A phenylalanine on a β-strand of a bacterial cystatin domain protein sits among the residues of this binding site, with several side chains of a nanobody gathered against its ring.

The target sequence is: MSTHMVGGWSPFHELTEENKEVFAKGIEGLVGVKYSPLVVATQVVAGQNYAFFCNAEVVSPGAQPYPAMVHMFSDLDGNVGITHIERLDY

The starting nanobody is: EVQLVESGGGLVQPGGSLTLSCAASGFITLREFAAWYRQAPGKKRELVAYIAWGEHIIYMKSVKGRFTISRDNAKNSVYLQMNSLRAEDTAVYYCAAWKWHNWVRYWGQGTLVTVSS

Co-folded model of the target and the binder:
């Protein structure tokens, strides 16, 4: 029976200060949509995977907000990037 | 097996009200995230409302002020109170949830709501 080569995912929880720093790094430079993280789940890998449950708003007056899951990866050197974003409004 | 079961759909006149229920069984819990979606004939499925951990709730604009999502953790159930129903609310309504460890959405079988005179 193989064991997890990576850790399992945590339950969703409020962002720690460290999680907020990771989010800020990962979202840096992204334009057009403002993502506001509400809760996060994490998974230990060679580095760390993050799933941020966010409120998303297109930067436009009157745009309707929608839920999105923003996935990020932080490598062992602390480099953070977005791996993918899943819109949850459909 | 794991199931999400919707109930409470039916035929109702415009201006009427219905309460939809969704019960989860098996190892799915609705505590983390639960949502209602709907699909009208010939249209894509769309989100109606969701409720997430920490009581984070969002409604789509078309239903805000008319629909209310709530949940009962003791019954592992989520509800959608629909008031001031309109013909455009006619759709099959689906309950959805995620397993918190793998992102796969699980869907119920759907419950039909028909709003017509």

Numbering runs sequentially along each chain and follows no antibody scheme. Every structure and outcome here is computed, and none is measured.

That phenylalanine is target F53, and it meets binder F33 in CDR1 and Y50 and A52 in CDR2. The binder's CDR3 reaches target W9, M69, H71 and L88, while its framework lies along target Q64, P67 and the C-terminal tail. Each design is made from the baseline, the best sequence so far, and compared with it.

## Design 1: W53S and R105L

The variant with W53S and R105L is predicted to have lower affinity. In the baseline, binder W53 rests against target H13, E14 and V39, and binder R105 hydrogen-bonds to the backbone of target Y90. The variant cannot be placed reliably on the target, so its contacts are unknown, and either substitution could be responsible.

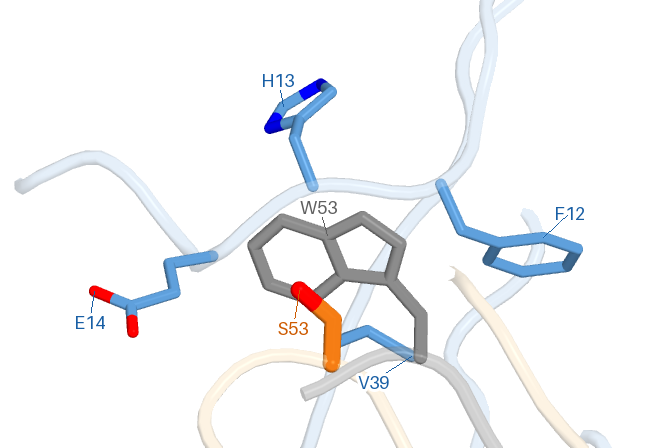
W53S is shown near target F12, H13, E14 and V39, with the old side chain gray, the new one orange and the target's residues blue. In every panel, a dashed line is a polar contact in that particular model; the text follows the consensus of the predictions, so the two can differ.

## Design 2: W53F and W98Y

For the binder carrying W53F and W98Y, predicted association is favored over the baseline. The smaller ring at binder position 53 leaves target H13, E14 and V39 for F12. Binder Y98 keeps the contact with target L88 and adds E86, and binder I58 gains target Y66. Tyrosine may suit a spot where a leucine adjoins a carboxylate, but the effects are not separated. Both substitutions are carried forward.

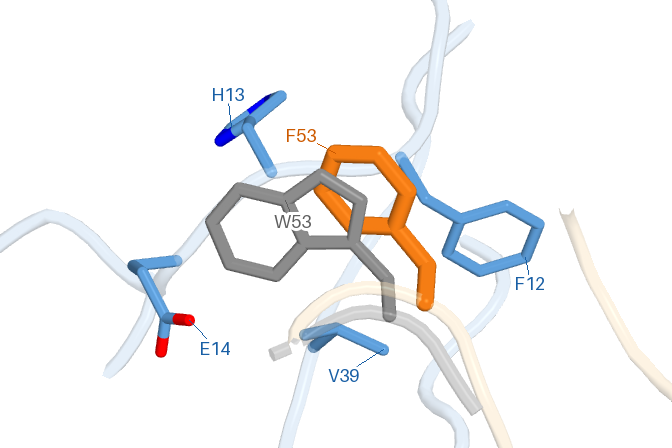
W53F is shown with target F12, H13, E14 and V39.

## Design 3: F33P and H56D

With F33P and H56D, the complex is expected to form far less readily. Baseline F33 lies against target F12, F53 and M69, while binder H56 hydrogen-bonds to target E14 and touches L38. No dependable arrangement emerges for the variant. Proline removes the aromatic ring and aspartate may repel target E14, so both are plausible causes.

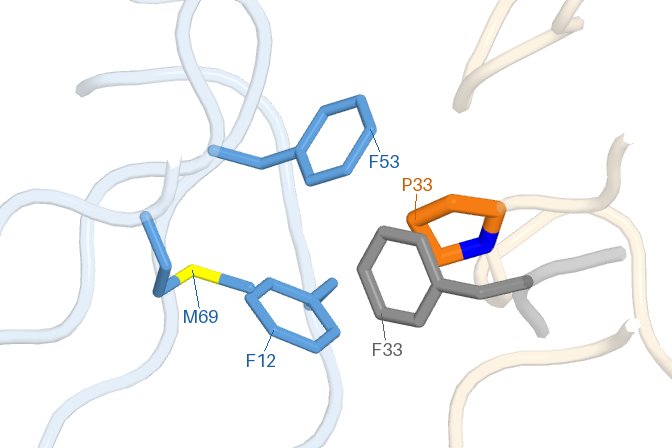
F33P is shown with target F12, F53 and M69.

## Design 4: F33D and R105N

The F33D and R105N variant has much lower predicted affinity. Its placement is uncertain, so we can only reason from the old contacts. Aspartate would bring a charge against nonpolar target F12, F53 and M69, and asparagine may be too short to replace arginine's bond to the backbone of target Y90.

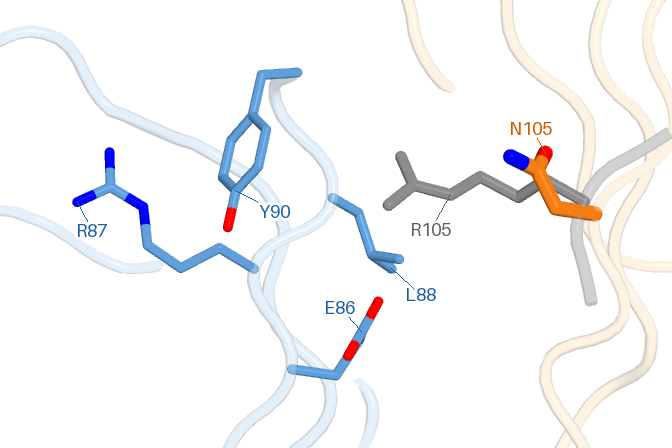
R105N is shown with target E86, R87, L88 and Y90, the variant laid onto the earlier design's pose.

## Design 5: A52E and H56Y

With A52E and H56Y, modelled association is disfavored relative to the baseline. Binder E52 still touches target F53, but now sets a charged side chain beside the ring. Binder Y56 keeps target L38 and loses histidine's hydrogen bond to E14, and the backbone bond from binder K61 to target Q64 also goes. Any of these changes might contribute.

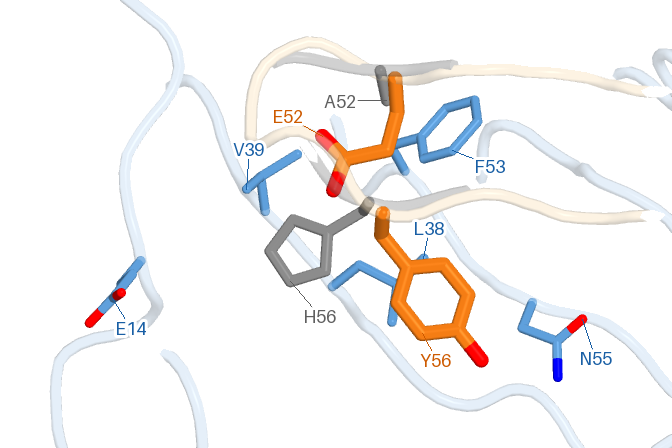
H56Y and A52E are shown with target E14, L38, V39, F53 and N55.

## Design 6: H56D and Y98W

After H56D and Y98W, the complex is predicted to form much less readily. The baseline pairs binder H56 with target E14 and L38, and binder Y98 with target E86 and L88; the variant yields no trustworthy structure. Since the starting complex accommodates binder W98, suspicion falls on aspartate near target E14, although it is never tested alone.

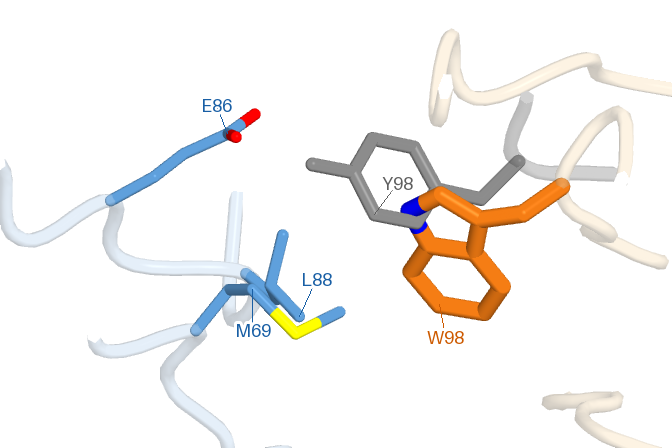
Y98W is shown with target M69, E86 and L88.

## Design 7: F33I and F53S

For the binder carrying F33I and F53S, computed association is on par with the baseline. Binder I33 holds target F12 and F53 but loses M69. Binder S53 trades packing against target F12 for a hydrogen bond to its backbone. Binder E32 also bonds to that backbone and touches target P11 and F12, while binder I58 and W100 lose target Y66 and A41, respectively. Gains may offset losses, and the baseline stays.

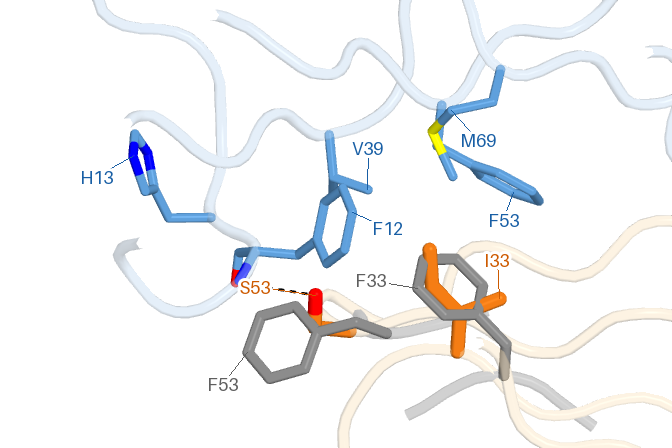
Binder substitutions F33I and F53S are shown with target F12, H13, V39, F53 and M69.

## Design 8: F33G

F33G is predicted to lower affinity sharply. Glycine has no side chain to offer target F12, F53 and M69, and the binder finds no reliable position. This lone substitution shows that position 33 matters, probably through nonpolar packing, though added loop flexibility could also count.

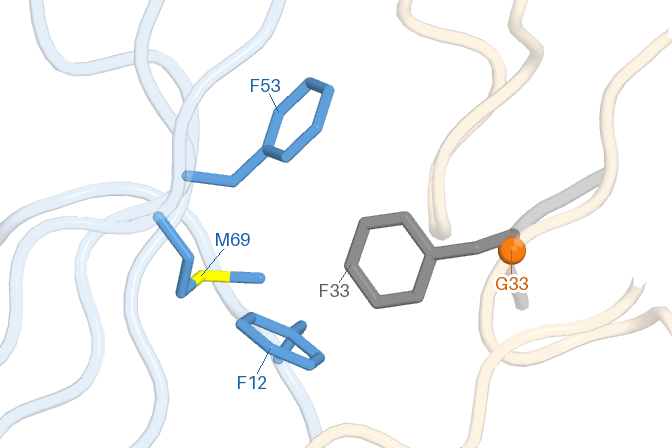
F33G is shown with target F12, F53 and M69.

## Design 9: Y50F

With Y50F, the complex is expected to form more readily. The ring touches target F53, P67 and L88 both before and after, and binder Y37 gains a contact with target D89. The substitution removes only a hydroxyl, which may be costly to bury among such nonpolar neighbors. Binder F50 joins the baseline.

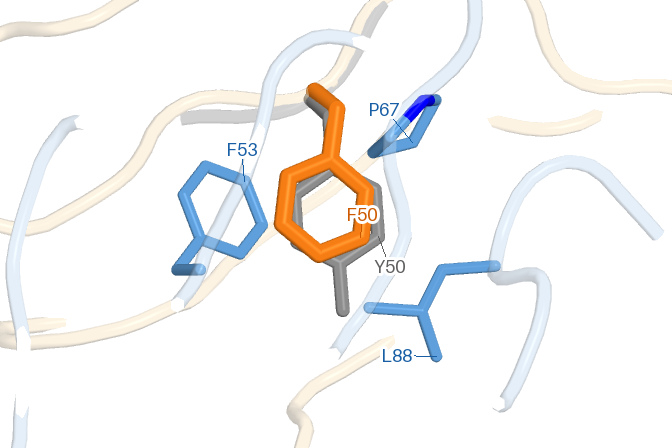
Y50F is shown with target F53, P67 and L88.

## Design 10: F53S and W103S

The binder with F53S and W103S has higher predicted affinity. Its position 53 gives up packing against target F12 and H13 and now only grazes F12 and V39. Its position 103 exchanges contact with target H71 for a hydrogen bond to E86. Binder W100 now reaches target H71, and binder H101 shifts from target V6 to W9. The small serine may let CDR3 settle more closely, but the credit belongs to the pair, and both are carried forward.

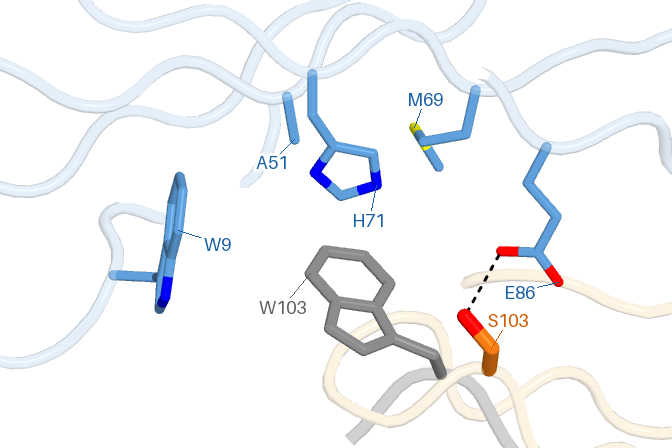
W103S is shown with target W9, A51, M69, H71 and E86.

## Design 11: W100M and H101M

With W100M and H101M, predicted association is less favorable than in the baseline. Binder W100 spans target W9, F12, A41, A51, M69 and H71, of which methionine retains only F12, A51 and M69. Binder position 101 touches target W9 either way. A thin, flexible chain probably covers this surface less well than an indole, though H101M may share the cost.

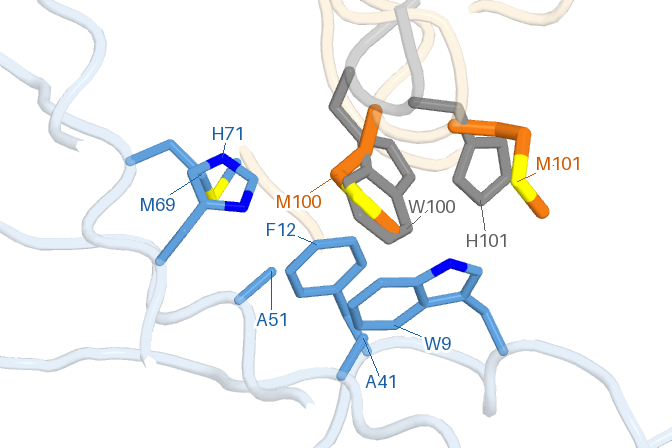
W100M and H101M are shown with target W9, F12, A41, A51, M69 and H71.

## Design 12: F33E

Upon F33E, the modelled complex forms far less readily. Glutamate keeps target F12 but loses F53 and M69. Elsewhere, binder H56 loses its bond to target E14, and binder I58 and K61 part from target F53 and P65, respectively. A carboxylate seems poorly suited to this nonpolar patch, and the disturbance appears to spread.

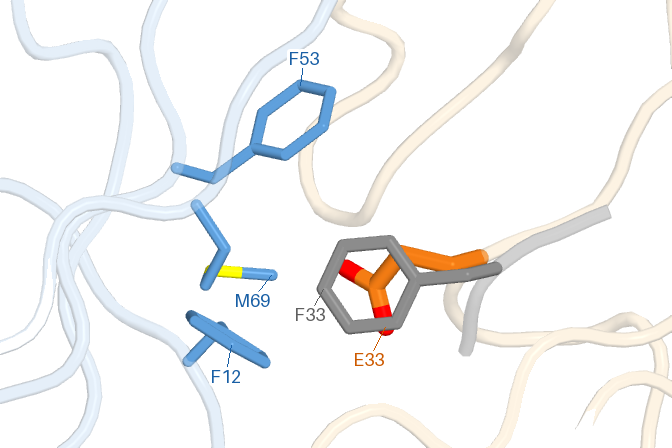
F33E is shown with target F12, F53 and M69.

## Design 13: Y98N

Y98N is computed to reduce affinity greatly. In the current baseline, binder Y98 hydrogen-bonds to target E86 and lies against both E86 and L88. Asparagine merely brushes target L88. It can donate a hydrogen bond, but apparently lacks the reach to do so here.

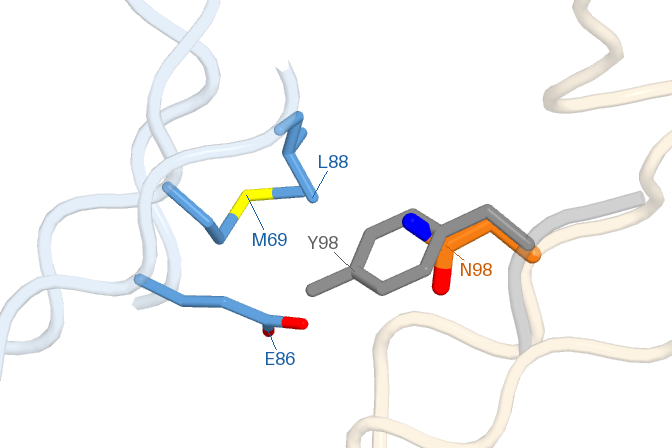
Y98N is shown with target M69, E86 and L88.

## Design 14: Y98K and S103H

For the binder carrying Y98K and S103H, predicted association is strongly disfavored. Binder K98 replaces tyrosine's hydrogen bond to target E86 with a salt bridge and still touches L88. Binder H103 bonds to target E86 as serine does. Binder W100 loses target A41, and binder H101 loses target W9. These contacts do not readily explain so large a drop, and a new salt bridge is evidently no guarantee of improvement.

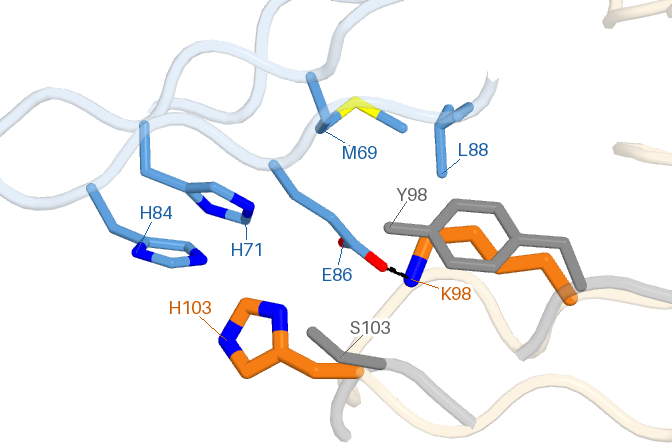
Y98K and S103H are shown with target M69, H71, H84, E86 and L88.

## Design 15: F50Y and W100R

With F50Y and W100R, the complex is expected to form much less readily. Binder Y50 keeps the same partners but restores the hydroxyl removed in design 9. Binder R100 bonds to the backbone of target S10, yet of tryptophan's packing partners it retains only F12. Binder E32 gains a bond to the target F12 backbone and binder Y98 gains target M69, while binder K61 loses target P65. The new contacts apparently cannot repay the lost packing and the returning hydroxyl.

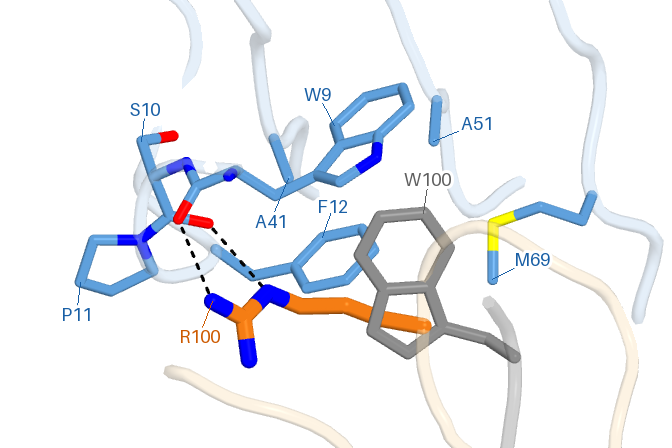
W100R is shown with target W9, S10, P11, F12, A41, A51 and M69.

## Design 16: Y59L

Y59L is predicted to leave affinity about the same. Either side chain only skims target P65, which probably explains the tolerance. Binder Y37 gains a hydrogen bond to the backbone of target Y90 without clear benefit, and the substitution is not kept.

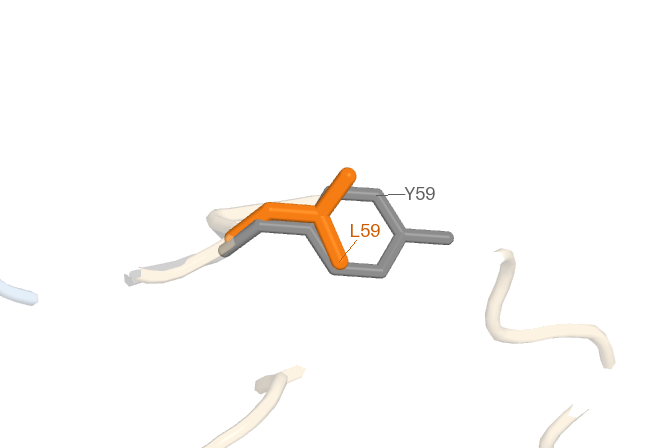
Y59L is shown with no target residue close enough to be drawn.

## Design 17: I58Y and W100M

With I58Y and W100M, computed association is far less favorable than in the baseline. Binder I58 fits against target F53, N55, Y66 and P67, whereas tyrosine makes only glancing contact with P65 and P67. Binder M100 keeps target W9 and F12 and bonds to W9 through its own backbone, but loses A41, A51, M69 and H71.

Other contacts rearrange too. Binder S53 and Y98 gain hydrogen bonds to the target's F12 backbone and H71, while binder H56 and K61 lose theirs to target E14 and Q64, and binder A52 leaves target F53. Poorer packing at both substituted positions is a likely cause.

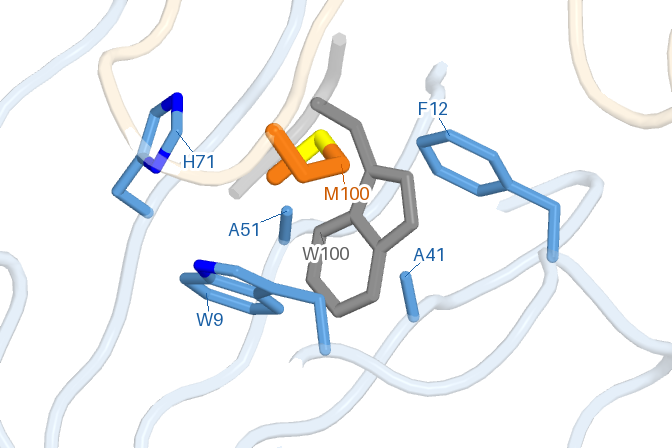
W100M is shown with target W9, F12, A41, A51 and H71, the old binder laid onto the new pose.

## What the predictions favor

The best of the series is design 10, which is predicted to bind far better than the start and differs from it by Y50F, W53S, W98Y and W103S.

Its sequence is: EVQLVESGGGLVQPGGSLTLSCAASGFITLREFAAWYRQAPGKKRELVAFIASGEHIIYMKSVKGRFTISRDNAKNSVYLQMNSLRAEDTAVYYCAAYKWHNSVRYWGQGTLVTVSS

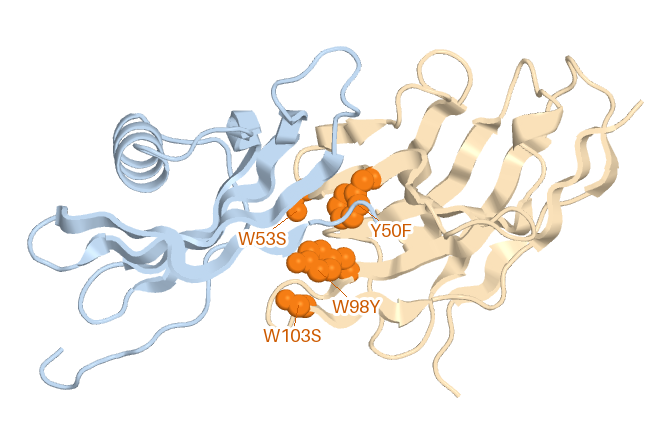
The whole final complex is shown with the target pale blue, the binder pale orange and the side chains that differ from the start as orange spheres.

The predictions favor a broad nonpolar core. Binder F33 covers target F12, F53 and M69, with isoleucine tolerated in the one pairing tried. Binder F50, A52 and I58 surround target F53, and phenylalanine is preferred to tyrosine at position 50. Binder W100 supplies a wide aromatic face stretching from target W9 to H71.

Around this core, the favored side chains offer hydrogen bonds to the target's glutamates: binder H56 to E14, and binder Y98 and S103 to E86, with the tyrosine also covering target L88. Binder Y37, L47 and R105 bond to the backbone of the target's tail, and binder K61 holds the loop around target Q64. Binder position 53 can be small, and position 59 accepts leucine.

The predictions argue against glycine or an acid at binder position 33 and against shortening Y98 to asparagine. With less certainty, because the substitutions come in pairs, they also argue against acids at binder positions 52 and 56, a bulky ring at 58, and replacing W100 or R105.